How does a small protein grip a surface where aromatic rings lie among charged groups, many of them on loops? It has to cover the greasy patches without stranding the charges and backbone groups beside them. That is the problem posed by this site on trans-aconitate methyltransferase from Actinomycetes, and our binder is a helical minibinder of 63 residues. All the structures and binding effects that follow are computed, and none is measured.

Here is the target: MRDDDHWARYNSHQGDRPVREQCARAMSLAGPGAGRTAADLGCGAGVETSALLGAGWRVVAVDGEPGTHARLSRAAGDRQAMLTVRTTRFQDLPELPPTDLIYAGYSLPFQARTSFDRLWTVLRASLRPGGRIAVDLFGDHDSWAGDPDMRFLTEVEARGLFDGLVIEHWHERDEPGMAFSGPKHWHVFEVIALQPLGGDLQTGGAEAVDQRVTDPGRGGEHAAG

And here is the starting design, our first lead: MSERRRRFRREFDRLEKEYMRLNGIDGDNEDDFVEFLVENSEEFREIEDTEEFEEALKEFMGF

Computed backbone of the complex, before any changes:
Amino acid sequence: MRDDDHWARYNSHQGDRPVREQCARAMSLAGPGAGRTAADLGCGAGVETSALLGAGWRVVAVDGEPGTHARLSRAAGDRQAMLTVRTTRFQDLPELPPTDLIYAGYSLPFQARTSFDRLWTVLRASLRPGGRIAVDLFGDHDSWAGDPDMRFLTEVEARGLFDGLVIEHWHERDEPGMAFSGPKHWHVFEVIALQPLGGDLQTGGAEAVDQRVTDPGRGGEHAAG
Amino acid sequence: MSERRRRFRREFDRLEKEYMRLNGIDGDNEDDFVEFLVENSEEFREIEDTEEFEEALKEFMGF
Repeated sequence: MRDDDHWARYNSHQGDRPVREQCARAMSLAGPGAGRTAADLGCGAGVETSALLGAGWRVVAVDGEPGTHARLSRAAGDRQAMLTVRTTRFQDLPELPPTDLIYAGYSLPFQARTSFDRLWTVLRASLRPGGRIAVDLFGDHDSWAGDPDMRFLTEVEARGLFDGLVIEHWHERDEPGMAFSGPKHWHVFEVIALQPLGGDLQTGGAEAVDQRVTDPGRGGEHAAG
Repeated sequence: MSERRRRFRREFDRLEKEYMRLNGIDGDNEDDFVEFLVENSEEFREIEDTEEFEEALKEFMGF
């Protein structure tokens, strides 16, 4: 099946673009993969997945498009042993393994608020101490703001998503531009944040569990839900 | 706008968002997007190469 598989041909064409600057920056901050786990959410043609694999990461690649598994397996080549592919929509993704770098390039805003909010909880729960999350979010100045099938955030809401994390990069694009449907105002937050080491602090207040007073062995129990 | 044209507009809007999901805002190649419409929609494929297709694109893309 070659000429009749237009989806596979389209996605092969998309694989020619360079690695996005946001992903390259996150990789530079994290250093070599060294067998650590990265997630590529909305992996598309696998450009960033391939870069992560080449830098020594184990990769969990997620995309809802049919044919994603075959496409990503071809892109991975002899690195397939380091790749796990989840062909699923974000609304249907129940969990991630413990993860040291979460990357989502221009993918998270393309889901309804409830799907986004649930997924964000999953991402925060999977992020290991010392891990990073690198994402692109849409802001409320965007011309598409108000679309119920997408998620748009005020700056306050966007910053709130990273409570307890250390923001290492914050870049706001708030500018006129174009979409295929004509002039469009783009509003984007490009964010990289670090989960601090010592994962039992950073609770943000007096209501923090009193686990820092004694070492009662609350640990040892798994967090499997 | 006719009922038929509204149906094509809804399909166009859906596919524009889908294209942007795949490419981010860096995906600005109009010829590639038009190919994407044809490849990912039976409705657009059925009118490809017709005056209707050209008129719809002129209207939807602001030509």

We begin with E18A+R21K, which is predicted to be unfavorable for binding. Both positions lie in the binder's first helix. Position 18 has no lasting contact with the target either way, and Lys21 rests against target Phe110 as the arginine did. Nearby, binder Met20 trades target Ala179 and Phe180 for Tyr106 and Phe138, and binder Asn23 loses a backbone hydrogen bond to target Arg20. That rearrangement may be the cost, but we cannot assign it to either substitution.

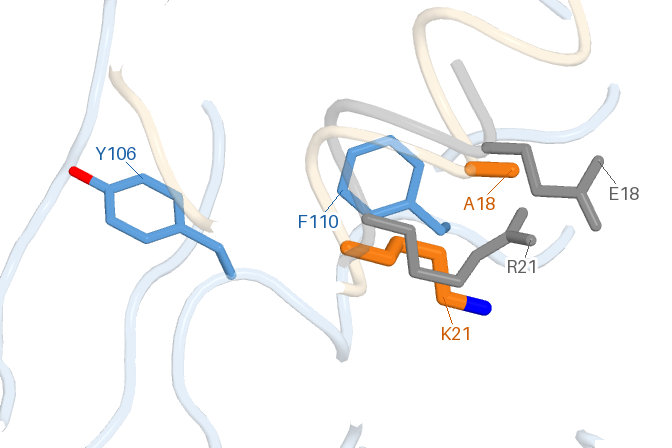
E18A+R21K, with old side chains in gray, new ones in orange, and target Tyr106 and Phe110 in blue. Only one of the repeated predictions is pictured each time, with dashes for its possible hydrogen bonds; the text counts only contacts that most of the models share.

So here's the deal with M61I: it is expected to bind about as well as the current lead. In the binder's tail, methionine lies against target Phe180, while the shorter, branched isoleucine only grazes it. Binder Gly62 gains a backbone hydrogen bond to that residue, but binder Glu16 and Met20 lose some packing, perhaps canceling the gain. We keep the lead.

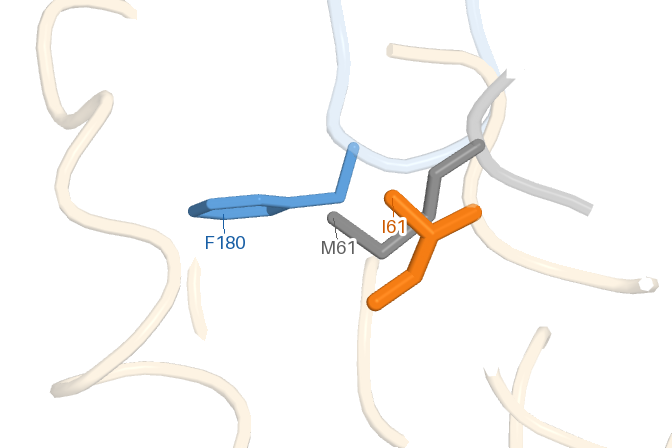
M61I beside target Phe180.

For D28L, predicted affinity rises. Aspartate in this binder loop hardly reaches target Phe180, whereas leucine settles against both Ala179 and Phe180. A hydrocarbon plausibly suits that nonpolar patch better than a carboxylate, which prefers water. Binder Asp26 also gains a salt bridge to target Arg173, although binder Asn23 loses its bond to target Arg20. This becomes the current lead.

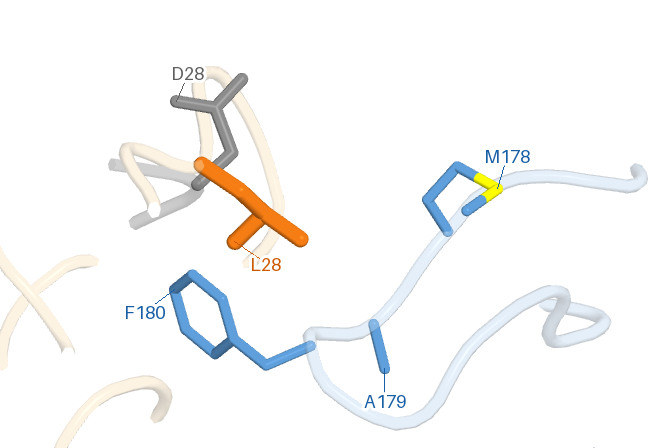
D28L with target Met178, Ala179 and Phe180.

Carrying K17G+N29M, the binder is severely impaired in modelled binding. Its Lys17, in the first helix, had lain across target Phe110, Trp144 and Met150 and paired with Asp147, while its loop residue Asn29 only brushed target Phe180. The variant cannot be placed reliably on the target, so we have no new contacts to read. Glycine removes the side chain and can loosen a helix, a plausible cause that this pair does not isolate.

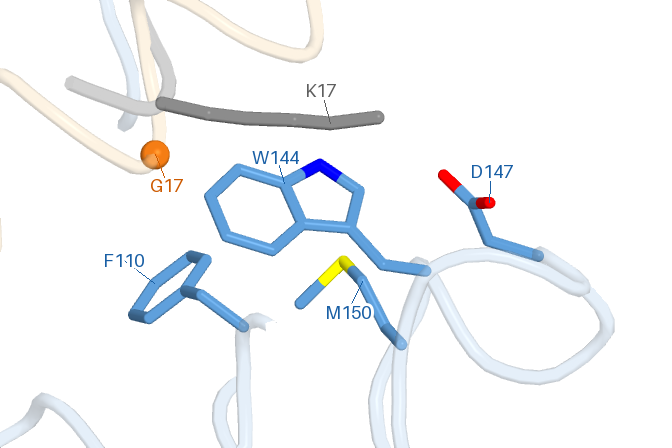
K17G with target Phe110, Trp144, Asp147 and Met150.

In the K17N+D49Y variant, the computed interaction is greatly weakened. Binder Asn17 still touches target Phe110, but lacks lysine's contacts with Trp144 and Met150 and its salt bridge to Asp147. The binder's loop position 49 makes no steady contact before or after, and a new backbone bond from binder Gly62 to target Phe180 does not compensate. Lysine's reach and charge probably matter, though again a second substitution is involved.

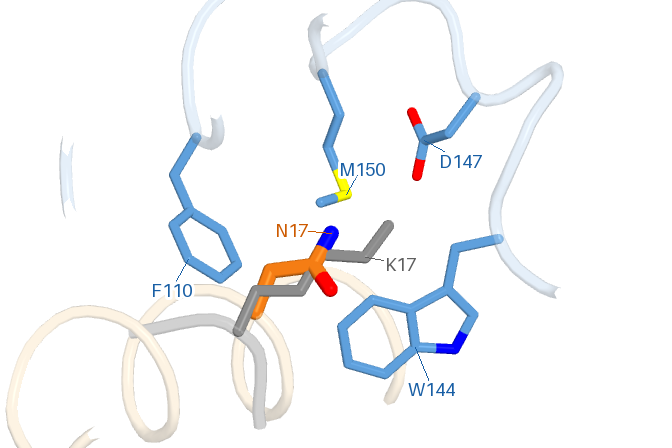
K17N with target Phe110, Trp144, Asp147 and Met150.

Next we assess L28H, and its predicted binding is weaker than the current lead's. Histidine meets target Ala179 and Phe180 just as leucine does, so the contacts alone don't explain the result. Perhaps its polar ring is more costly to take out of water. Leucine stays.

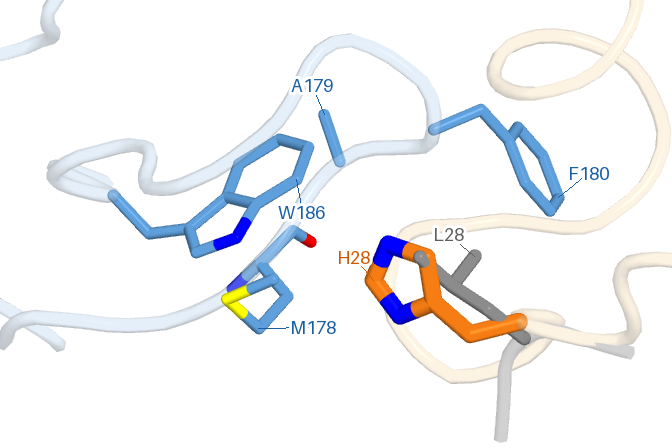
L28H with target Met178, Ala179, Phe180 and Trp186.

M61I+G62R is predicted to be favorable for binding. Binder Ile61 again eases off target Phe180, but Arg62, replacing an unengaged glycine, bonds backbone to backbone with that residue and leans on target Ser181. Binder Phe63 adds its own backbone bond to target Phe180 and packs against it and Met178, while binder Glu30 loses contact with Phe180. Since M61I alone was neutral on an earlier lead, the arginine or the combination probably helps seat the tail. We carry both forward.

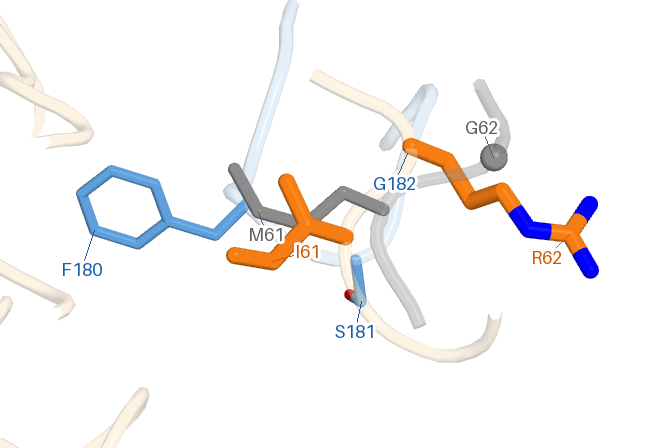
M61I+G62R with target Phe180, Ser181 and Gly182.

Here's the story with M20W: in the model, it binds about the same. From the first helix, tryptophan touches target Trp144, Ala179, Phe180 and Trp186, as methionine does. But binder Phe12 loses contact with target Ser181, binder Glu16 loses its bond to that serine's backbone, and binder Leu28 leaves target Ala179. The bulky ring may cost its neighbors whatever it gains, and the lead stands.

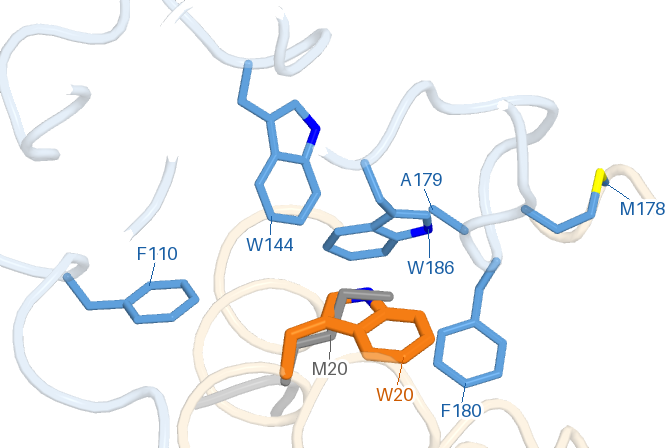
M20W among target Trp144, Ala179, Phe180 and Trp186.

For L28D+F53L, predicted affinity falls steeply. The restored aspartate gives up target Ala179 and scarcely meets Phe180. The salt bridge from binder Asp26 to target Arg173 disappears, as does the backbone bond from binder Phe63 to target Phe180. This fits the D28L step, but F53L, in the fourth helix and without steady target contact, could also contribute by disturbing the fold.

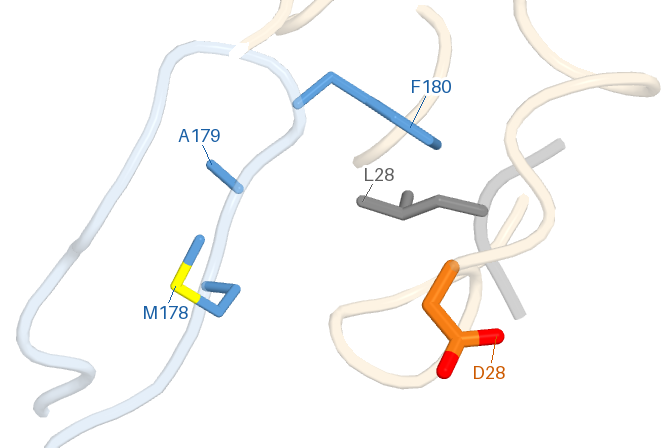
L28D with target Met178, Ala179 and Phe180.

Carrying F60L, the binder is essentially unchanged in computed binding. Either side chain at this fourth-helix position only skims target Phe180 and Ser181, which may explain the tolerance. Binder Phe12 picks up a contact with target Phe180 to no evident benefit, and we keep phenylalanine.

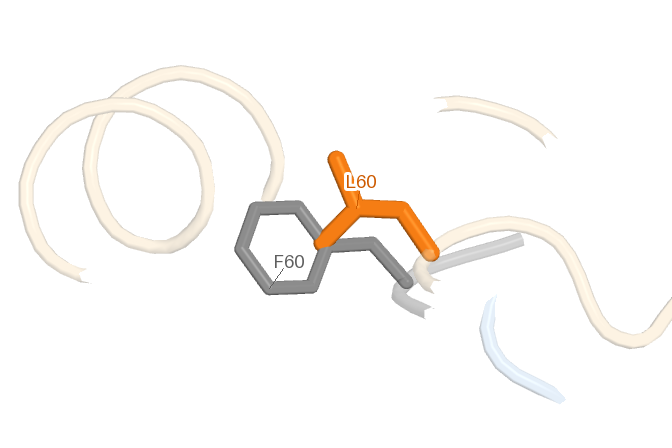
F60L, with no target residue close enough to draw.

With M20F, the predicted interaction is strengthened. Phenylalanine has the same target partners as methionine, namely Trp144, Ala179, Phe180 and Trp186, so the reason must be inferred. A rigid ring may fit this aromatic pocket more snugly than a flexible chain, without tryptophan's bulk. Phe20 joins the current lead.

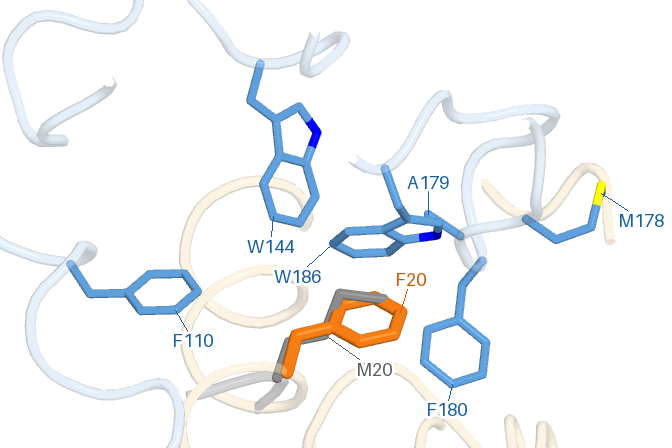
M20F among target Trp144, Ala179, Phe180 and Trp186.

We turn to G24I, whose modelled binding is weaker than the current lead's. This loop glycine lightly touches target Arg20 and Tyr106, whereas isoleucine engages Tyr10 and Gln14. Other contacts appear, including a salt bridge from binder Glu35 to target Arg9, but binder Arg21, Leu22 and Ile25 lose their respective holds on target Ser107, Arg20 and Arg173. Glycine may permit a turn that a branched residue distorts.

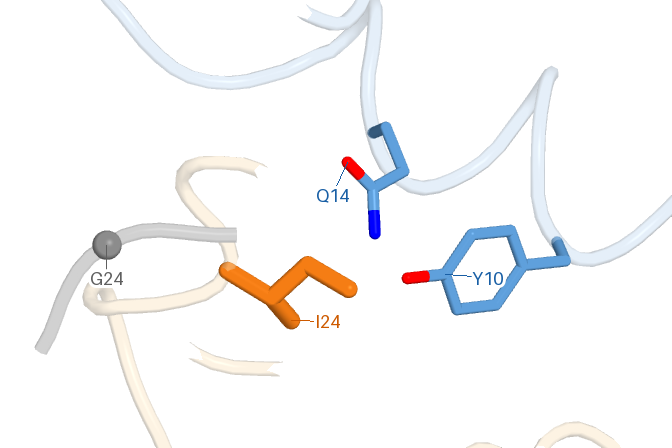
G24I with target Tyr10 and Gln14, the old binder overlaid on the new pose.

E35K is predicted to be neutral for binding. Neither side chain at this second-helix position holds a contact with the target, so reversing the charge probably has little to act on. We leave it behind.

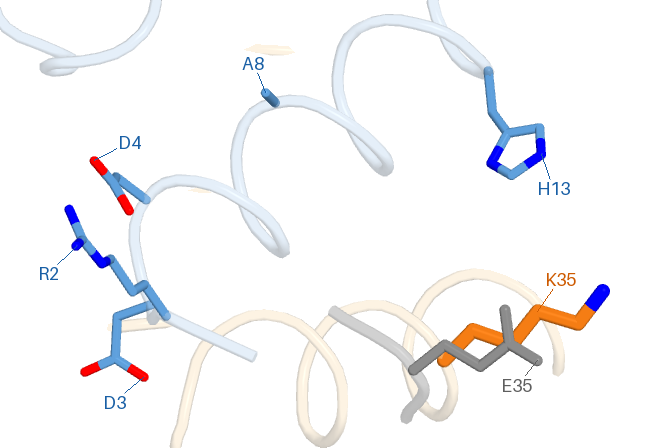
E35K with target Arg2, Asp3, Asp4, Ala8 and His13.

As for N29D, it is expected to bind about as well as the current lead. Amide and carboxylate alike only brush target Phe180 from the binder's loop, presumably staying in water. Asparagine remains.

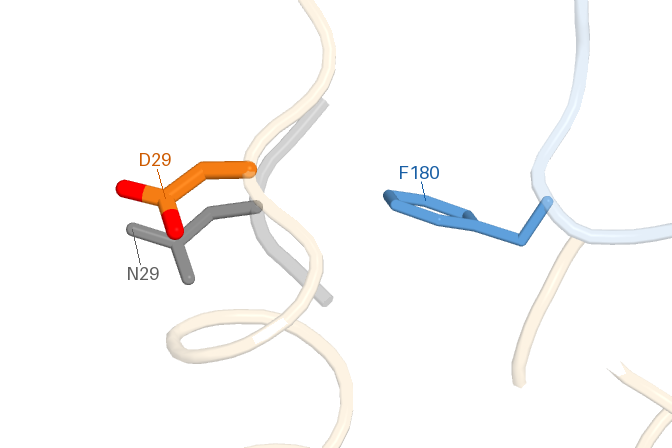
N29D beside target Phe180.

For D26G+L28S, computed affinity drops. In the binder's loop, glycine erases the salt bridge to target Arg173, and serine reaches only target Phe180, where leucine in the current lead also covers Met178 and Ala179. Either loss could matter, and this step cannot separate them.

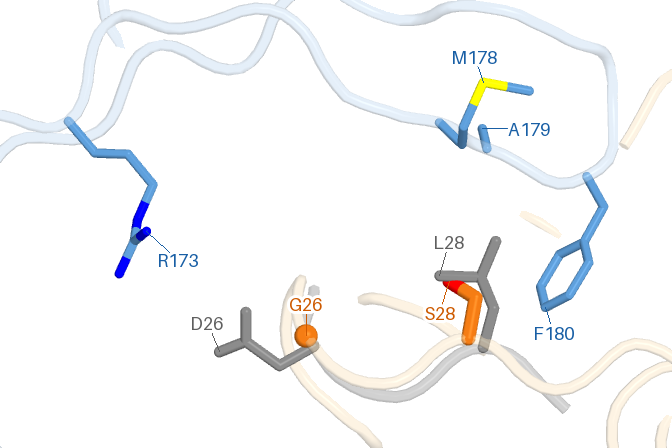
D26G+L28S with target Arg173, Met178, Ala179 and Phe180.

The best design overall therefore carries M20F+D28L+M61I+G62R. It is predicted to bind far better than the start, with a confidently modelled interface.

Here is its sequence: MSERRRRFRREFDRLEKEYFRLNGIDGLNEDDFVEFLVENSEEFREIEDTEEFEEALKEFIRF

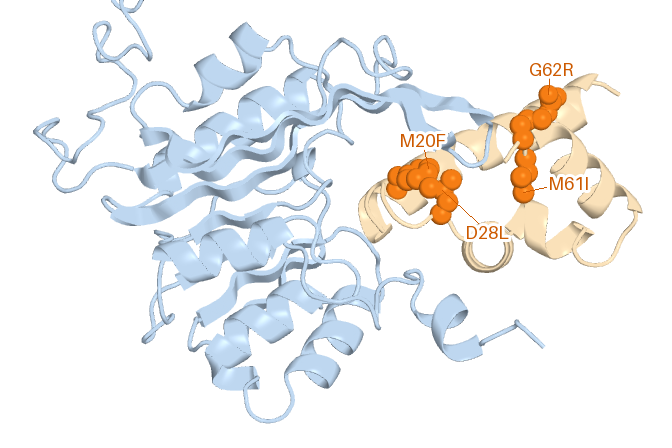
The final complex, with the target in pale blue, the binder in pale orange, and side chains that differ from the start as orange spheres.

So what does this target want? The predictions favor nonpolar cover around its Ala179 and Phe180: phenylalanine at binder position 20, also meeting target Trp144 and Trp186, and leucine at 28. They favor a tail with Ile61 and Arg62 that pairs with the backbone of target Phe180. Around this center, the models retain binder Lys17 and Asp26 opposite target Asp147 and Arg173, and binder Glu16 hydrogen bonded to target Ser181, though none of these is tested alone. On the binder, the predictions argue against polar residues at 28, a bulky branched residue in place of Gly24 and, judging from paired substitutions, a short, uncharged residue at 17.